The target is a bacterial DUF1292 domain-containing protein.

Target sequence: MTNAQITIGGKEVEIVYATAMTSGYGHKKVTVELMYDGNRKSFYATTNCMPAYDAANDLEGQEKYVAFYDLIDSKIEDEVAEWLEAL

Starting nanobody, numbered sequentially along the chain, as is the target: QVQLVESGGGLVQAGGSLKVSCAASGRTGIIYAMAWFRQAPGKEREFVSGIRITGITDYADSVKGRFTISRDNTKNTVSLQMDSLKPEDTAVYYCAARNRYSRDISDEEDYEYWGQGTQVTVSS

Computed backbone of the complex, before any changes:
Amino acid sequence: MTNAQITIGGKEVEIVYATAMTSGYGHKKVTVELMYDGNRKSFYATTNCMPAYDAANDLEGQEKYVAFYDLIDSKIEDEVAEWLEAL
Amino acid sequence: QVQLVESGGGLVQAGGSLKVSCAASGRTGIIYAMAWFRQAPGKEREFVSGIRITGITDYADSVKGRFTISRDNTKNTVSLQMDSLKPEDTAVYYCAARNRYSRDISDEEDYEYWGQGTQVTVSS
Repeated sequence: MTNAQITIGGKEVEIVYATAMTSGYGHKKVTVELMYDGNRKSFYATTNCMPAYDAANDLEGQEKYVAFYDLIDSKIEDEVAEWLEAL
Repeated sequence: QVQLVESGGGLVQAGGSLKVSCAASGRTGIIYAMAWFRQAPGKEREFVSGIRITGITDYADSVKGRFTISRDNTKNTVSLQMDSLKPEDTAVYYCAARNRYSRDISDEEDYEYWGQGTQVTVSS
């Protein structure tokens, strides 16, 4: 069984871990840990889109990891791209 | 290993409405997004609408406000409600699905599974 994988800039990146916690009224802090070529790094952002968060939180396993990544992708995309380019 | 079956196409008068549906079956795995594309005669296939695993939707500008995509959480089924139809909407409508996450759900190159298409014809 492989971990959740996503494609970023032509690279296949693994989502090793994703979680969320309450970060104030109506906000969730979502954290994802990505791995590429043996290198790991965590990224996080907040979301206030509660219907999408609730849908993601109802998923399990690898689907949940990808759904959590989807919630914050647009907010961390530059940081992730910079990290991947530095490797 | 995923089969997509469209239904609900047909002939409708301009200004009318039509609903097309698509069901995914077989060994589906994780379906991260489902979408509708369409191709009119002599034109390139174009994105119509998509829906992500989170329920977040997107629409081509030409159909915003007229079309509504929805997904049945329990059945891997997606539907497209098409209102205020115009002759320009005449096309073969294809359902697509993918097992991989990608940021952009409007790019047909990211979809691994495709239905055979259903004809929608809008008469003037």

All structures and outcomes described here are computational predictions, not measurements.

## Tyr32Leu and Arg103Lys

The variant combining Tyr32Leu and Arg103Lys is predicted to bind worse and is dropped. In the parent, here the starting nanobody, Tyr32 of CDR1 rests on the target's Val66, and Arg103 of CDR3 forms salt bridges with the target's Asp73 and Glu77. The variant has no reliable bound arrangement. Leucine gives up a ring and lysine a broad guanidinium group, but their effects cannot be separated.

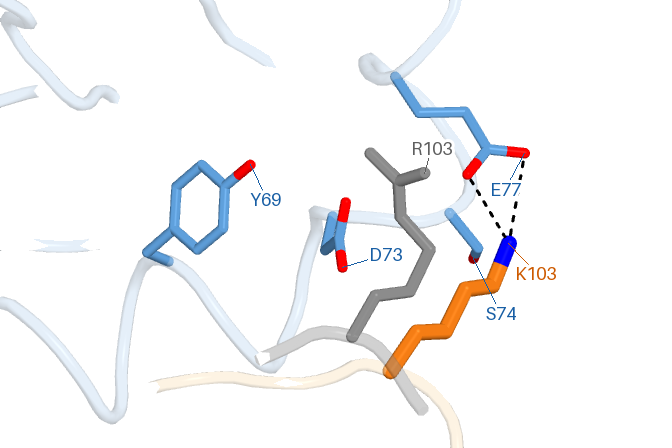
Arg103Lys near target Asp73 and Glu77, with the old side chain gray, the new one orange and target residues blue. Dashes in these pictures mark polar contacts in a single prediction; the text goes by what most predictions agree on, which may be fewer bonds.

## Tyr101Asn

Tyr101Asn renders the nanobody a weaker predicted binder and is discarded. Tyr101, in CDR3, lies against the target's Ile6, Val66, Tyr69 and Asp70 and hydrogen-bonds to its Asp70 and Asp73. With asparagine, the complex cannot be modelled with confidence. Although polar, this side chain probably lacks the reach and surface of tyrosine.

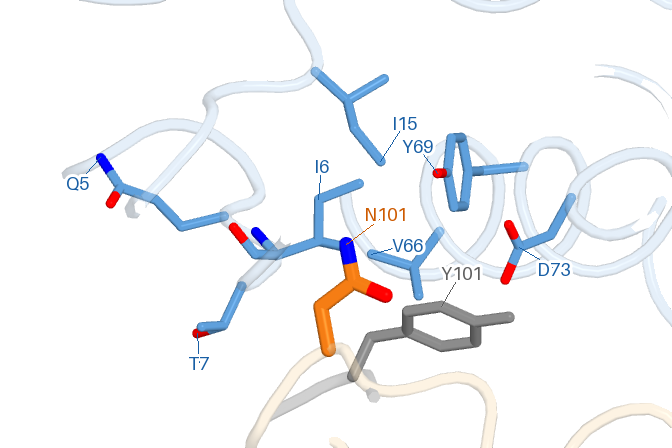
Tyr101Asn, overlaid on the parent's pose, near target Ile6, Val66, Tyr69 and Asp73.

## Ser106Thr

According to the model, Ser106Thr likely enhances binding, and the variant becomes the parent. Neither residue at this CDR3 position touches the target consistently, so the contacts do not explain the gain.

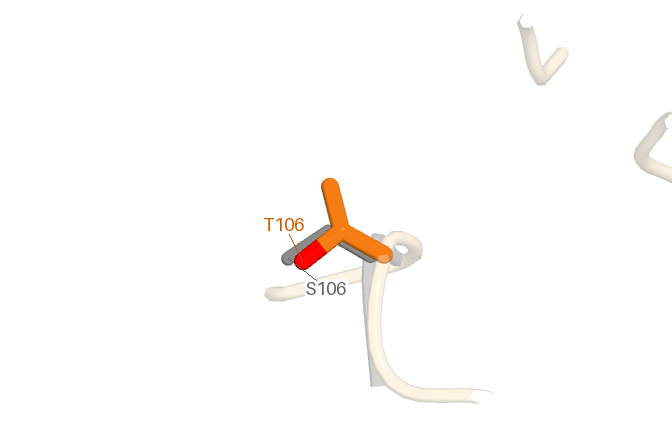
Ser106Thr, with no target residue close enough to be drawn.

## Gly29Tyr

The predicted effect of Gly29Tyr on binding is strongly negative, and the parent stands. Gly29, in CDR1, only grazes the target's Glu63, and the tyrosine variant finds no dependable placement. The ring may crowd this spot, or the loop may need the backbone freedom of glycine.

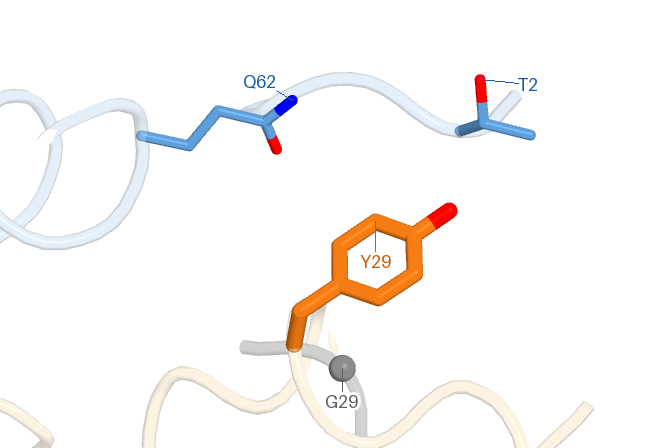
Gly29Tyr near target Thr2 and Gln62.

## Tyr32Trp

The Tyr32Trp change helps predicted binding and is carried forward. In the parent, Tyr32 contacts the target's Val66 and hydrogen-bonds to the backbone of its Gln5. Tryptophan loses that bond but lies across both Val66 and Asp70.

In CDR2, meanwhile, Arg52 loses its salt bridge and Thr54 its hydrogen bond to the target's Asp70, and Ile53 leaves the target's Ala67. Broader coverage of the helix by the indole ring plausibly outweighs these losses.

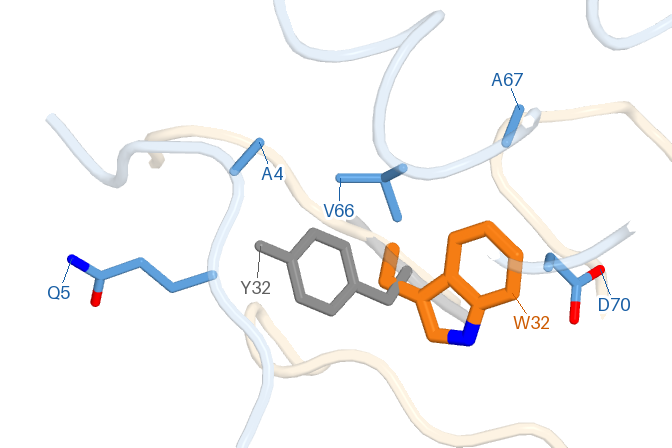
Tyr32Trp near target Gln5, Val66 and Asp70.

## Tyr101Phe

With Tyr101Phe, predicted binding falls sharply, and the edit is rejected. Phenylalanine retains the ring that meets the target's Ile6, Val66 and Tyr69, yet no convincing complex forms. Only the hydroxyl is missing, which suggests that tyrosine's hydrogen bonding in this acidic region, around the target's Asp70 and Asp73, is critical. Together with the asparagine result, this argues that both ring and polar tip are needed.

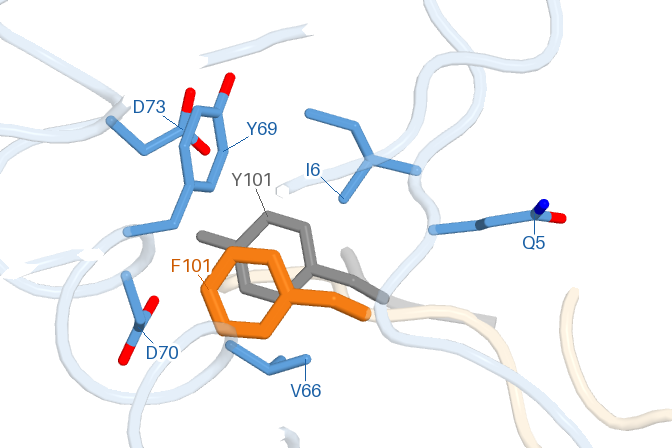
Tyr101Phe, overlaid on the parent's pose, near target Tyr69, Asp70 and Asp73.

## Ile56Gln

The Ile56Gln variant shows no clear gain or loss in predicted binding, so the parent is retained. Ile56, in CDR2, sits against the target's Ala52, whereas glutamine merely brushes the target's Asp70. The small nonpolar contact therefore seems to contribute little.

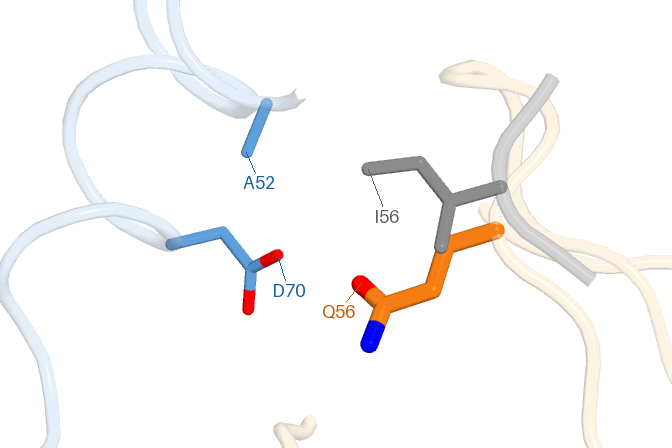
Ile56Gln near target Ala52 and Asp70.

## Ile53Lys

Ile53Lys renders the binder far less potent in the prediction and is not kept. Ile53 lies against the target's Glu63, which might seem to invite a positive charge, but the lysine variant has no trustworthy bound position. A compact, branched hydrocarbon may fit here better than a long, charged chain.

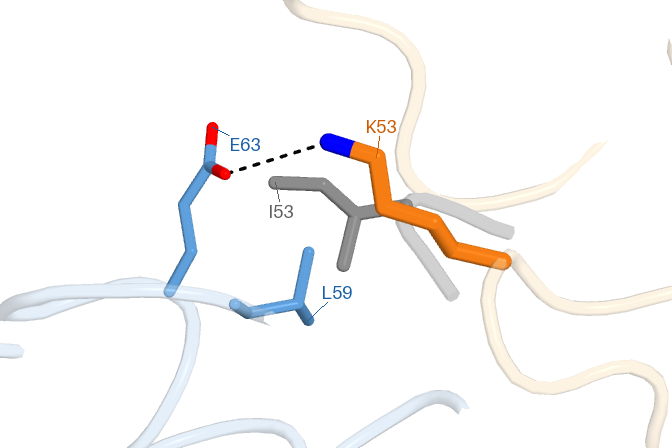
Ile53Lys near target Leu59 and Glu63.

## Thr54Tyr and Ser102Arg

By the model's account, Thr54Tyr and Ser102Arg together likely enhance binding, and both pass into the new parent. Thr54 touches only the target's Ala67. Tyrosine spreads over the target's Ala52, Ala55, Ala56, Leu59, Ala67, Asp70 and Leu71 and hydrogen-bonds to Asp70, while the binder's Arg52 regains its salt bridge to that aspartate.

The small alanines presumably leave room for a ring beside the leucines. Position 102, in CDR3, makes no stable contact before or after. The contacts thus point toward Tyr54, although the paired edits leave the credit unresolved.

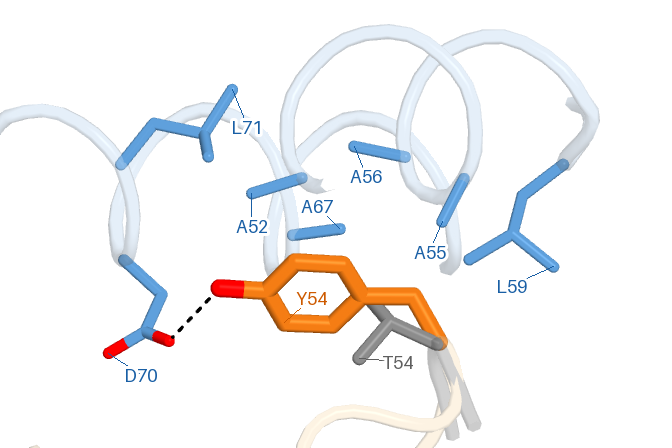
Thr54Tyr among target Ala52, Ala55, Ala56, Leu59, Ala67, Asp70 and Leu71.

## Arg103Thr

The computed effect of Arg103Thr on binding is severely negative, and arginine stays. Arg103 pairs with the target's Asp73 and Glu77 and leans on its Ser74. With threonine, the nanobody cannot be placed reliably, probably because a short, neutral side chain can neither span these carboxylates nor offset their charge.

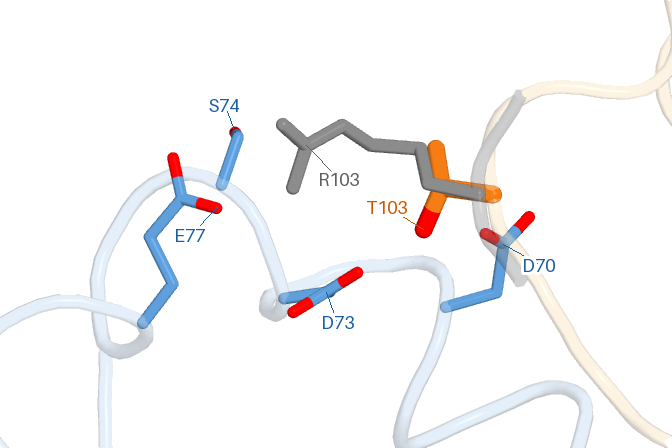
Arg103Thr, overlaid on the parent's pose, near target Asp73, Ser74 and Glu77.

## Tyr54Gly

The Tyr54Gly change greatly hurts predicted binding and is discarded. Glycine removes the ring covering the target's alanine and leucine patch, along with the hydroxyl available to its Asp70, and no credible complex remains. Arg102 is still present, so it evidently cannot make up for an empty position 54.

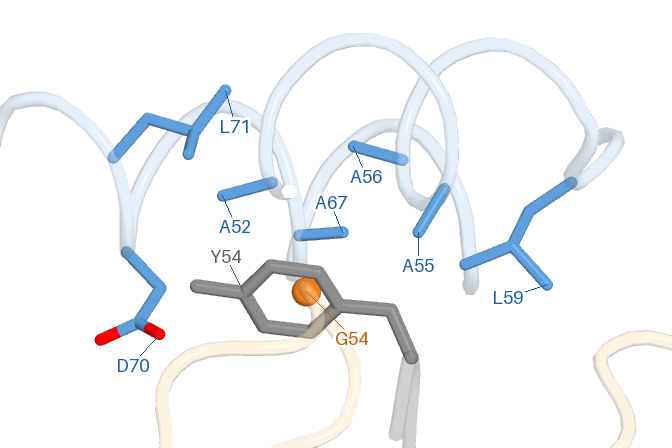
Tyr54Gly beside target Ala55, Leu59, Ala67, Asp70 and Leu71.

## Tyr54Asp and Tyr101Met

With Tyr54Asp and Tyr101Met, predicted binding drops steeply, and neither is kept. Both parent tyrosines hydrogen-bond to the target's Asp70, and without them the bound arrangement is uncertain. Aspartate would put negative charge on a largely nonpolar patch beside that carboxylate, while methionine offers neither ring nor hydroxyl. Either could account for the loss.

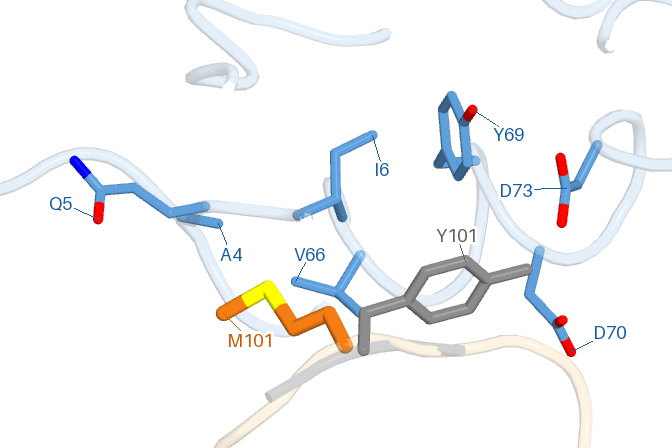
Tyr101Met, overlaid on the parent's pose, near target Val66, Tyr69, Asp70 and Asp73.

## Tyr54Gly and Arg103His

The variant with Tyr54Gly and Arg103His is predicted to bind far worse and is set aside. It gives no well-defined complex. Histidine, shorter and mostly uncharged, seems a poor partner for the target's Asp73 and Glu77. However, uncovering the nonpolar patch with Tyr54Gly is already very damaging alone, so histidine's share is unknown.

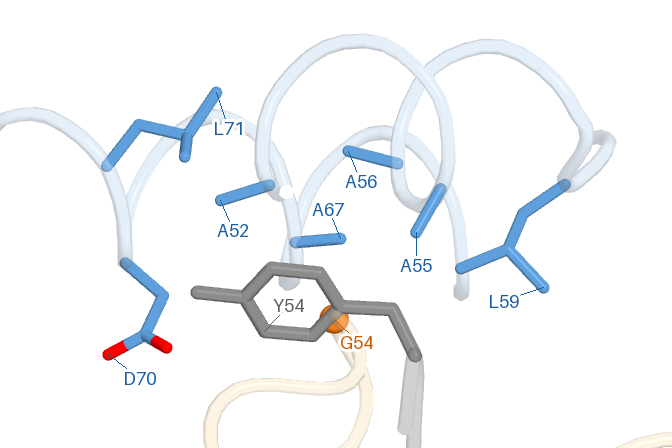
Tyr54Gly near target Ala52, Ala56, Leu59 and Leu71.

## Arg98Leu

Arg98Leu renders the binder more potent in the model and joins the parent. Position 98, near the start of CDR3, has no persistent target contact with either side chain. An indirect effect on loop conformation is possible, but the contacts offer no explanation.

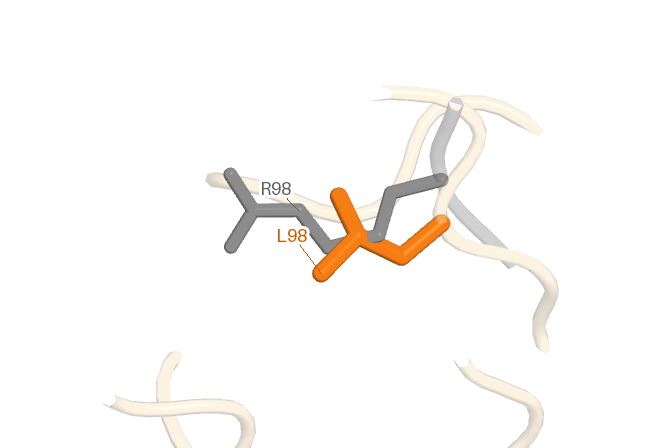
Arg98Leu, with no target residue near enough to be shown.

## Ile30Thr

The model indicates that Ile30Thr likely diminishes binding by a wide margin, and the edit is dropped. Ile30, in CDR1, nestles against the target's Met1, Gln62 and Glu63 and forms a backbone-to-backbone hydrogen bond with Met1. Threonine retains only a glancing contact with Glu63, and the binder's Tyr54 loses the target's Ala52 and Leu71. Isoleucine's nonpolar bulk apparently helps to seat the nanobody as a whole.

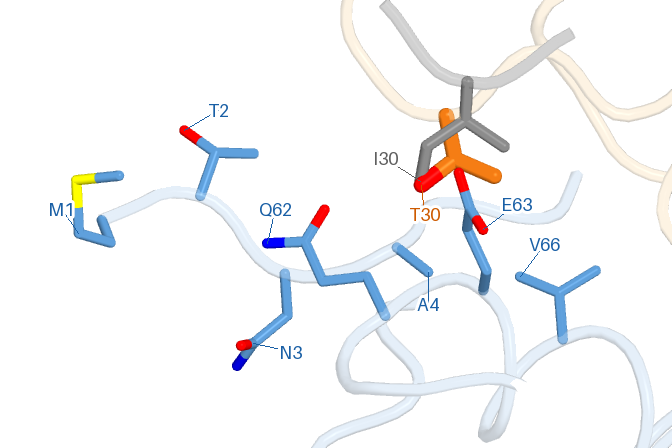
Ile30Thr near target Met1, Gln62 and Glu63.

## Asn99Tyr and Tyr101Gln

The joint effect of Asn99Tyr and Tyr101Gln on predicted binding is strongly negative, and the parent is unchanged. The backbone of Asn99, in CDR3, hydrogen-bonds to that of the target's Met1, while Tyr101 engages the target's Asp70, Asp73 and nearby nonpolar residues. The variant cannot be positioned with confidence. Losing Tyr101 may suffice, given its other replacements, so Asn99Tyr cannot be judged separately.

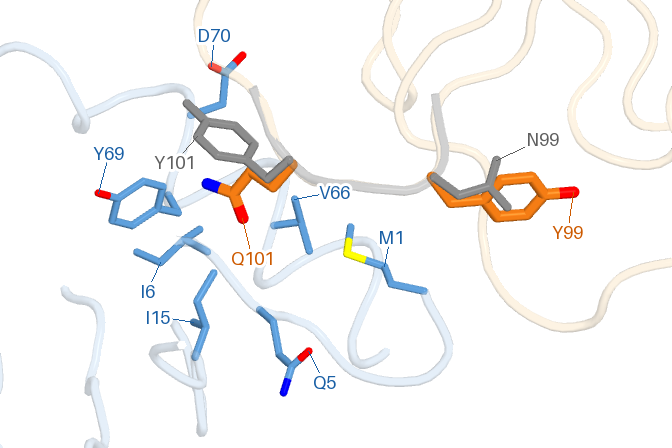
Asn99Tyr and Tyr101Gln, overlaid on the parent's pose, near target Met1, Val66, Tyr69 and Asp70.

## Ile53Phe

The Ile53Phe change badly hurts computed binding and is rejected. Phenylalanine keeps isoleucine's contact with the target's Glu63 and also reaches its Leu59, but the neighbouring binder residue Tyr54 loses the target's Ala52 and Leu71. The larger ring may push Tyr54 partly off its patch. As with lysine, the result suggests that position 53 prefers a compact side chain.

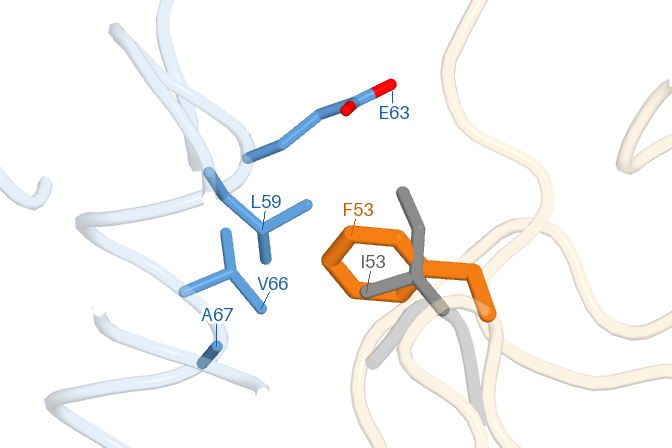
Ile53Phe near target Leu59 and Glu63.

## What the predictions favor

The best design carries Tyr32Trp, Thr54Tyr, Arg98Leu, Ser102Arg and Ser106Thr. It is predicted to bind far better than the starting nanobody, through a confidently modelled interface.

Final sequence: QVQLVESGGGLVQAGGSLKVSCAASGRTGIIWAMAWFRQAPGKEREFVSGIRIYGITDYADSVKGRFTISRDNTKNTVSLQMDSLKPEDTAVYYCAALNRYRRDITDEEDYEYWGQGTQVTVSS

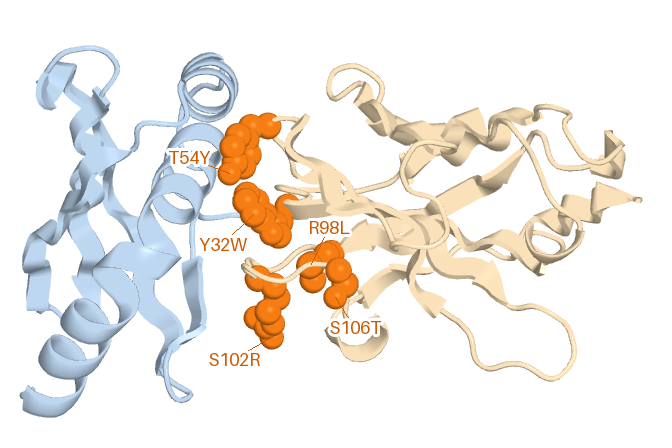
The final complex, with the target pale blue, the binder pale orange and side chains that differ from the start as orange spheres.

The predictions favor a binder that covers the target's nonpolar helical surface with aromatic rings and meets its carboxylates with hydrogen bonds and positive charge. Binder position 101 calls for tyrosine, with its ring against the target's Ile6, Val66 and Tyr69 and hydrogen bonds to Asp70 and Asp73. Tyrosine also suits binder position 54, on the alanine and leucine patch, and tryptophan suits position 32, over the target's Val66 and Asp70. The binder's Arg103 pairs with the target's Asp73 and Glu77, and its Arg52 with Asp70.

Isoleucine is favored at binder positions 30 and 53, near the target's Glu63, while the backbones of Ile30 and Asn99 hold the target's Met1. Position 56 tolerates glutamine. Leu98 and Thr106 improve predicted binding without lasting contacts, and the contribution of Arg102 is unresolved.

The changes to avoid in the binder are replacing Tyr101, even with phenylalanine, stripping the side chain from position 54, and making position 103 short and neutral. The predictions also disfavor a charged or aromatic residue at 53, a small polar one at 30, and a bulky ring in place of Gly29.